Scientist: The target is an Actinomycetes protein containing the N-terminal TPP-binding domain of thiamine pyrophosphate enzymes. The site is a mostly helical surface, and the binder is a 69-residue minibinder.

Target: MSAVAAYEALVEAGVEIVYAVPDSLLAPLCREASARREIRYVQVNDEATAVGLAAGARLAGARPLVVMENSGLRRACETLARLTMSHRLHTALLMSRRGAFGEPNWWGIPHEETMHRHTAMLSLVTADVHSCAELAECLRKAYATLDTGQRSVALVANAGMTAELRGAP

Starting binder: MIEKLREIYATIPNLSIVVRVMKALAMVVKHDGNKEGQREIRTLAEEIKPGVPERDPSYRVLEQILDIL

Predicted complex (target, then binder):
């Protein structure tokens, strides 16, 4: 199952804690993570809280990952700016991509239109993840960026990756 | 660690942000068996909590922090 492969990529990359705001595109990964024991799984009600928790985990020397929808950038802006950037507690985000060209759900279209502006405004390094096979290397690069760079990283789970999570070939 | 945490507390007026940082920190130091870190976080939480109204959501988060430790 591709959800198992995506979860194993998190383990391989050394992710120790997941702070997840549930979202239907990433739900198979979240379900797998919640059922497994290698990584601590913490479900969170909003994205600002998830980023705050991740910053605290970073301060303790742990390796957290925030899992959320791309719309969560709007909710997390203050925390990303004031806490993460100002105090250099940079965080890795794995975001589902709603509202890309061809989006079937009308409520998702504003998410894509604002995503790139929010990532630029918050000085996030961004990278697209097109398949579950890419995820471990993208995560390793993200954590290397956090460790030696001065910026947070947003990994964007594109349609190819999220289709694999659903079990599509 | 505690020096940075106290800097965060001193510079961020939004207590809801601060207590979430503290909560994640508490979870990690407890898991790792870091007794000094646990004491330092407990001390700060006990300094903050008396000034927080019980109706404030951060009061409950401070209670959760102390329960973790």
């Amino acid at each position: 199952m591709s959800a198992v492969a995506a979860y194993e990529a998190l383990v391989e990359a050394g992710v120790e804690i997941v702070y997840a705001v549930p979202d239907s595109l990433l739900a198979p990964l979240c379900r797998e993570a919640s059922a497994r024991r290698e990584i601590r799984y913490v479900q969170v009600n909003d994205e600002a809280t998830a980023v705050g928790l991740a910053a605290g985990a970073r301060l303790a020397g742990a390796r957290p990952l925030v899992v959320m929808e791309n719309s969560g950038l709007r909710r997390a802006c203050e925390t990303l700016a004031r806490l993460t950037m100002s105090h250099r507690l940079h965080t890795a985000l794995l975001m589902s991509r709603r509202g890309a060209f061809g989006e079937p759900n009308w409520w998702g279209i504003p998410h894509e239109e604002t995503m790139h502006r929010h990532t630029a405004m918050l000085s996030l390094v961004t990278a697209d993840v097109h398949s579950c096979a890419e995820l471990a290397e993208c995560l390793r690069k993200a954590y290397a960026t956090l460790d030696t760079g001065q910026r947070s990283v947003a990994l964007v789970a594109n349609a190819g990756m999220t289709a694999e999570l659903r079990g599509a070939p | 660690m505690i020096e940075k945490l106290r800097e965060i507390y001193a510079t961020i007026p939004n207590l809801s942000i601060v207590v979430r940082v503290m909560k994640a920190l508490a979870m990690v130091v407890k898991h790792d068996g870091n007794k000094e870190g646990q004491r330092e976080i407990r001390t700060l939480a006990e300094e903050i909590k008396p000034g927080v109204p019980e109706r404030d959501p951060s009061y409950r988060v401070l209670e959760q922090i102390l329960d973790i430790l």

How are edits judged?

Colleague: Structures and binding changes alike are computed predictions, with nothing measured in a lab. Each step is compared with the parent, the best design so far.

Scientist: What does E7W/L25E do? Binder Glu7 touches target His87, and binder Leu25 rests on target Leu59 and Ala60.

Colleague: It is a far poorer predicted binder, so the parent stays. No reliable bound arrangement emerges. A charge against that nonpolar patch could be costly, but this step cannot separate the edits.

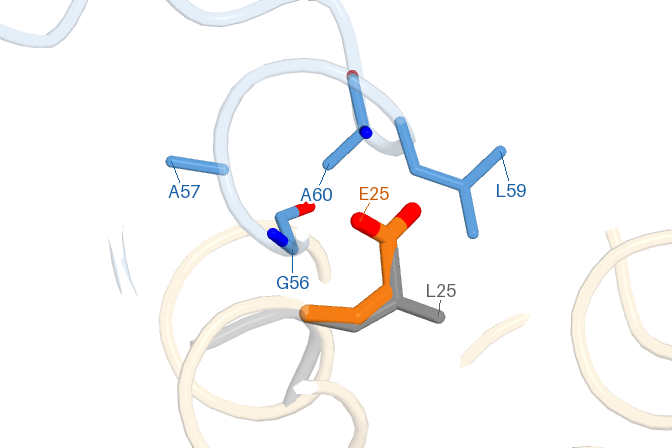
L25E overlaid on the parent's pose near target Leu59 and Ala60, with the old side chain gray, the new one orange and target residues blue. Throughout, dashed lines are the polar contacts of just the one model drawn; the description keeps to bonds found in a majority of the models.

Scientist: And A24M/V28Y? Binder Ala24 meets target Leu53 and Gly56, while binder Val28 meets target Ala57, Ala60 and Ala62.

Colleague: Predicted binding is reduced, and both edits are dropped. The binder's placement becomes uncertain. Either larger side chain might hold its second helix away from the target.

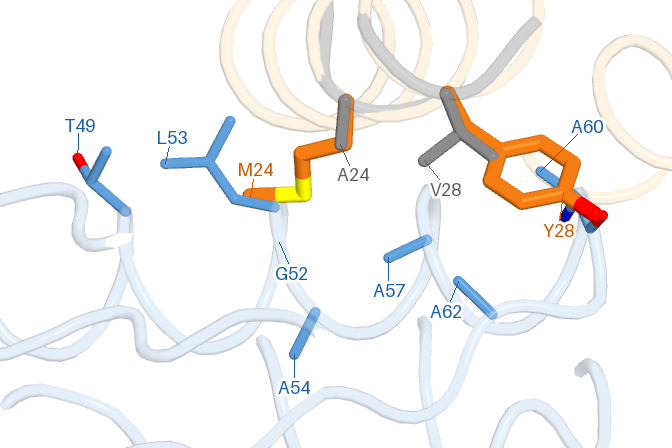
A24M/V28Y overlaid on the parent's pose near target Leu53, Ala57, Ala60 and Ala62.

Scientist: I17A shortens a side chain on that helix that touches target Leu83. What follows?

Colleague: It is predicted to impair binding, so Ile17 stays. There is no dependable pose to inspect, but alanine probably cannot reach far enough to keep that hydrophobic contact.

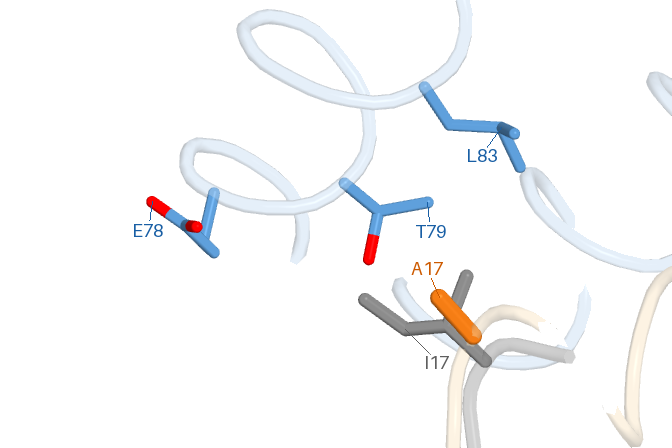
I17A beside target Glu78, Thr79 and Leu83.

Scientist: What about E46K? Glu46, on the binder's third helix, has no lasting target contact.

Colleague: Predicted binding is essentially unchanged, and the parent stays. Lysine makes no consistent contact either, which likely explains why reversing the charge matters little.

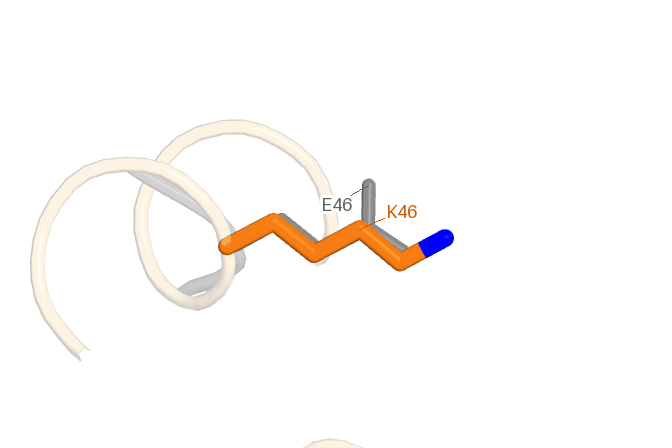
E46K, with no target residue close enough to draw.

Scientist: And K4Y? Lys4, on the binder's first helix, lies against target Leu59 and His87 and hydrogen-bonds to that histidine's backbone and side chain.

Colleague: The variant is predicted to bind more weakly and is set aside. Its position is unresolved. A rigid ring may be unable to reproduce the flexible lysine's hydrogen bonds.

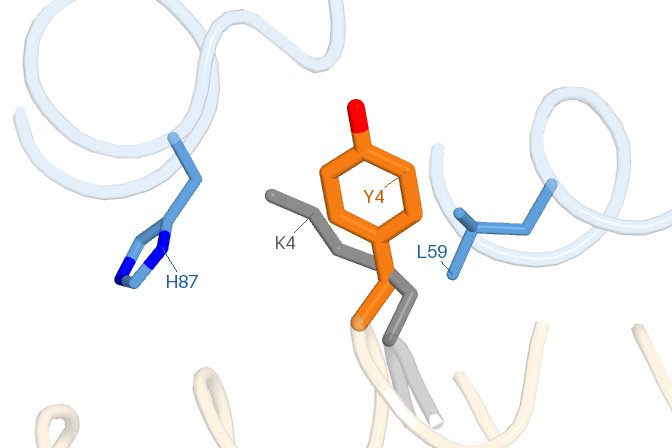
K4Y beside target Leu59 and His87.

Scientist: A24G removes the binder methyl group facing target Leu53 and Gly56. How does it fare?

Colleague: It is predicted to bind much more tightly and becomes the parent. Gly24 only grazes target Tyr19, Leu53, Gly56 and Ala57. Binder Val21 shifts from target Gly56 to Gly52, and binder Ile8 and Ile12 leave target Leu83. Glycine usually costs helix stability, but here it may let the binder and target helices settle closer together.

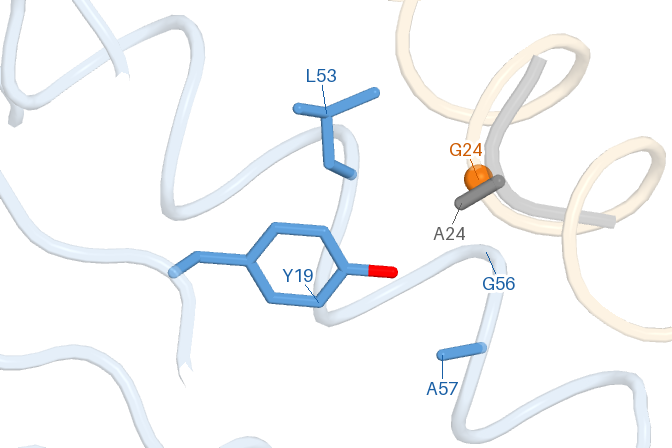
A24G facing target Tyr19, Leu53, Gly56 and Ala57.

Scientist: In this parent, Ile8 on the binder's first helix touches target His87. What does I8W do?

Colleague: The edit is predicted to be harmful and is not kept. Tryptophan reaches target Leu59, Leu83, His87 and Leu89 and hydrogen-bonds to the histidine. However, binder Lys4 loses its packing against that histidine, binder Thr11 loses its hydrogen bond to it, and binder Ile12 leaves target Arg82. The ring seems to gain contacts at its neighbours' expense.

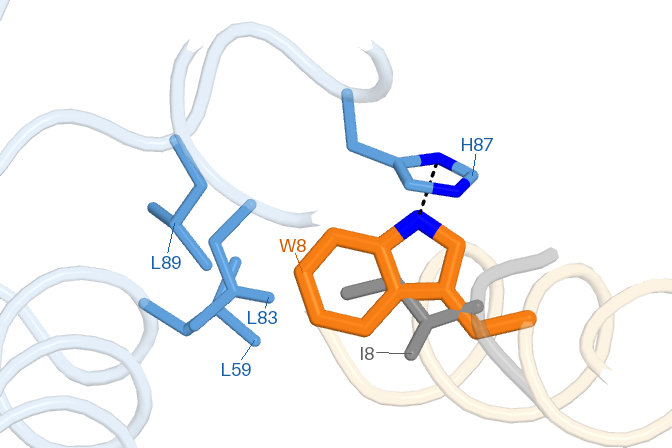
I8W among target Leu59, Leu83, His87 and Leu89.

Scientist: Binder Val21, on the second helix, sits against target Gly52 and Leu83. What about V21Y?

Colleague: Predicted binding is sharply reduced, so valine stays. Tyrosine contacts target Ala55, Gly56, Leu59, Leu83 and Leu89, and binder Lys4 gains a hydrogen bond to target His87. Those contacts don't explain the loss, though the bulk may disturb the fit between helices.

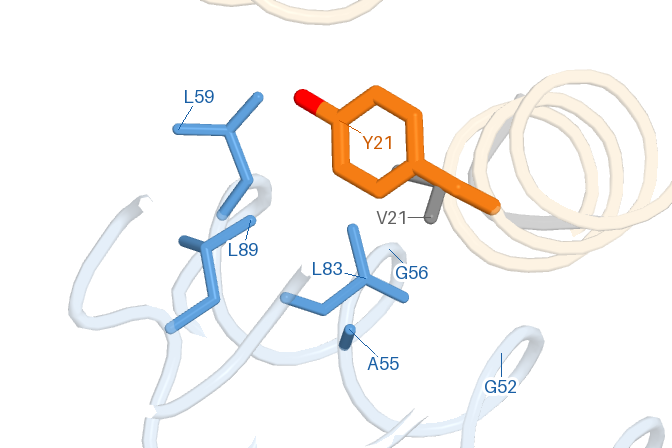
V21Y among target Ala55, Gly56, Leu59, Leu83 and Leu89.

Scientist: And V21R, replacing the same valine?

Colleague: That is predicted to impair binding severely and is discarded. No trustworthy pose results. A long, charged side chain probably suits this cramped, nonpolar spot poorly.

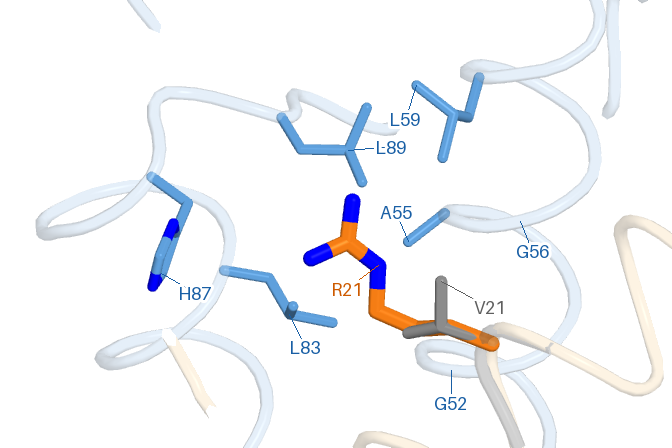
V21R overlaid on the parent's pose near target Gly52, Gly56 and Leu83.

Scientist: How does V21H compare with the parent?

Colleague: It is a poorer predicted binder and is dropped, though it suffers less than the tyrosine or arginine variants. Histidine touches target Gly56, Leu59 and Leu83. Binder Lys4 gains a hydrogen bond to target His87, while binder Pro13 leaves target Arg82. All three replacements are larger and more polar than valine, so either property could be responsible.

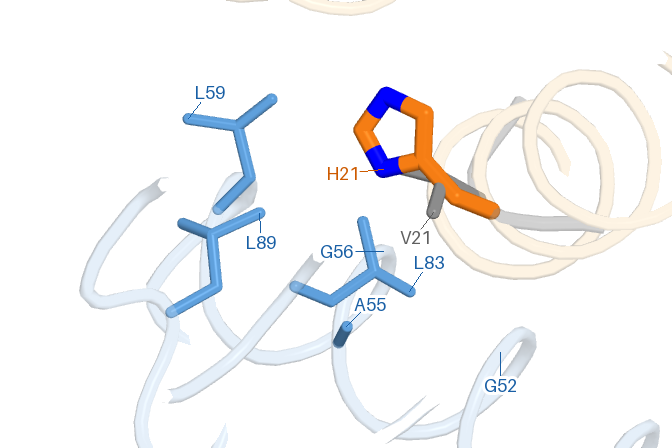
V21H near target Gly56, Leu59 and Leu83.

Scientist: Further along that helix, binder Met27 touches target Val42 and has a backbone hydrogen bond with target Arg40. What does M27E do?

Colleague: It is predicted to be harmless but brings no gain, so the parent stays. Glutamate just brushes target Tyr19 and Arg40, suggesting that methionine's contacts contribute little.

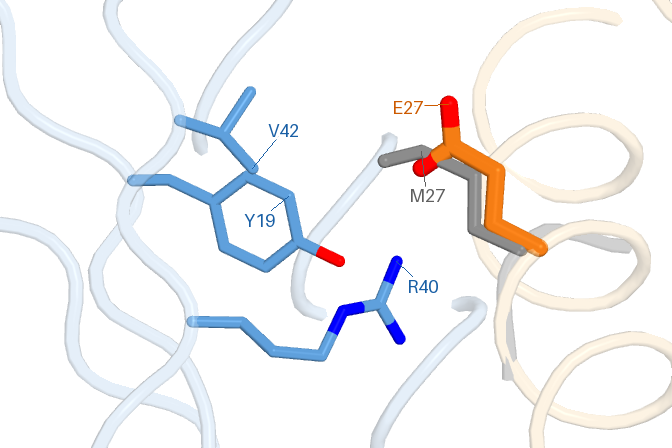
M27E near target Tyr19, Arg40 and Val42.

Scientist: And V28D, where the binder's valine meets target Ala57, Ala60 and Ala62?

Colleague: This variant is predicted to bind more weakly, so Val28 remains. Aspartate forms a salt bridge with target Arg40 but keeps only Ala60 of those alanines. The ion pair probably cannot repay the lost packing and the cost of pulling a charge from water.

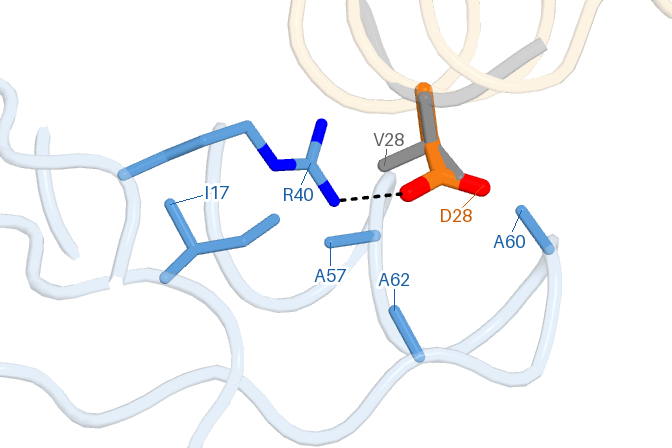
V28D near target Arg40, Ala57, Ala60 and Ala62.

Scientist: What about M27S, replacing the methionine beside target Arg40 and Val42?

Colleague: Predicted binding is about the same, and the edit is not carried forward. Serine scarcely reaches target Arg40. With glutamate also tolerated, this position looks peripheral.

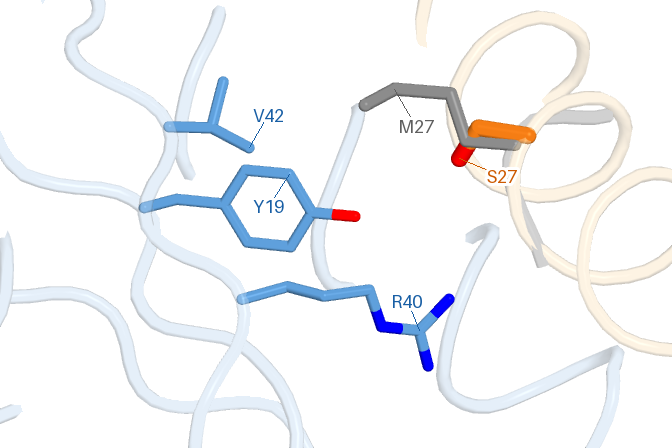
M27S near target Tyr19, Arg40 and Val42.

Scientist: How does G24V/H31W fare? Binder Gly24 skims the surface around target Gly56, and binder His31 leans on target Arg40.

Colleague: The pair is predicted to be very harmful, and the parent stays. The binder cannot be placed reliably. Valine may crowd a spot where glycine already outperforms alanine, but the tryptophan could contribute too.

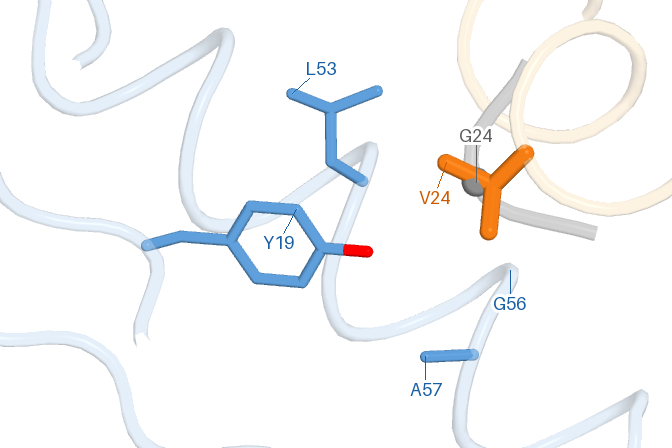
G24V facing target Tyr19, Leu53, Gly56 and Ala57.

Scientist: What does E7W do alone, replacing the glutamate against target His87?

Colleague: It leaves predicted binding essentially unchanged, so Glu7 stays. Tryptophan also rests on that histidine, while binder Lys4 stops packing there. This points to L25E as the likelier cause of the loss with E7W/L25E, although the parent differs.

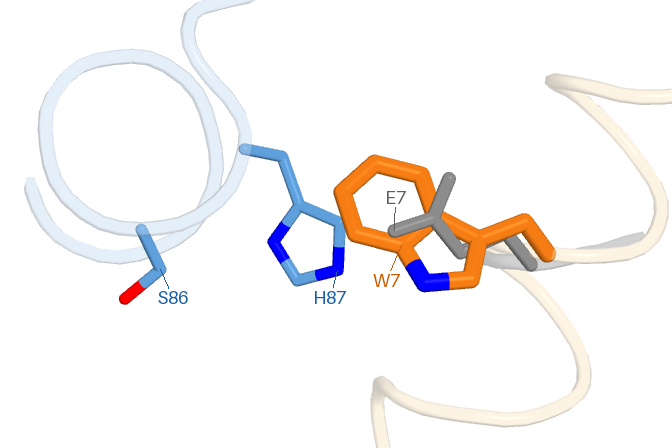
E7W beside target Ser86 and His87.

Scientist: And I8L/L25A? Binder Ile8 touches target His87, and binder Leu25 covers target Gly56, Leu59 and Ala60.

Colleague: This step is predicted to improve binding, and both edits are kept. Leu8 reaches target Leu83 as well as His87, while Ala25 retains only target Gly56. Binder Leu5 now meets target Leu59, and binder Glu7 and Asn14 gain hydrogen bonds to target His87 and Glu78, respectively. The helices may seat more comfortably, but neither edit can be credited alone.

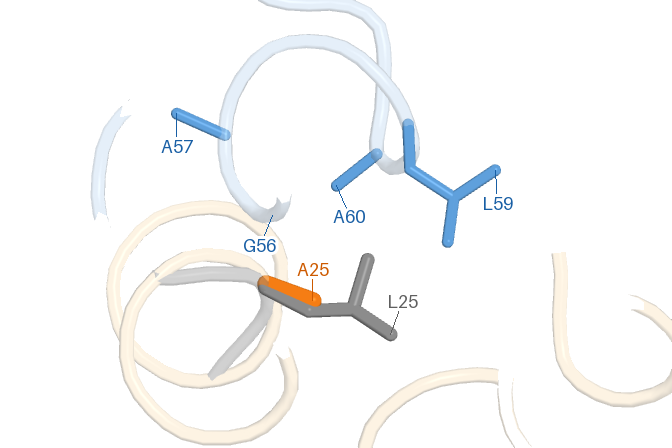
L25A near target Gly56, Ala57, Leu59 and Ala60.

Scientist: Which design is best overall?

Colleague: The one carrying I8L/A24G/L25A, a far better predicted binder than the start, with a confidently modelled interface.

Final binder: MIEKLRELYATIPNLSIVVRVMKGAAMVVKHDGNKEGQREIRTLAEEIKPGVPERDPSYRVLEQILDIL

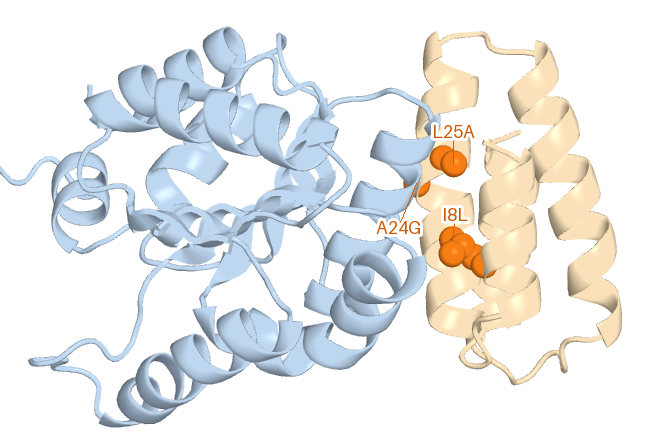
The final complex, with the target pale blue, the binder pale orange and the side chains changed by I8L/A24G/L25A as orange spheres.

Scientist: So what does this target want from a binder?

Colleague: The predictions favor a compact, nonpolar face on the binder's second helix. That means Ile17 and Val21 against target Leu83, glycine at binder position 24, and Val28 against the target's alanines. Alanine at binder position 25 is favored together with leucine at 8.

Around target His87, the preferred design keeps hydrogen bonds from binder Lys4, Glu7 and Thr11, although position 7 also accepts tryptophan. Binder positions 27 and 46 tolerate the edits tried.

The predictions argue against large rings at binder positions 4 and 8, trimming 17, bulky or polar residues at 21, and a negative charge at 28 or, probably, 25. A close fit appears to matter more here than added contacts.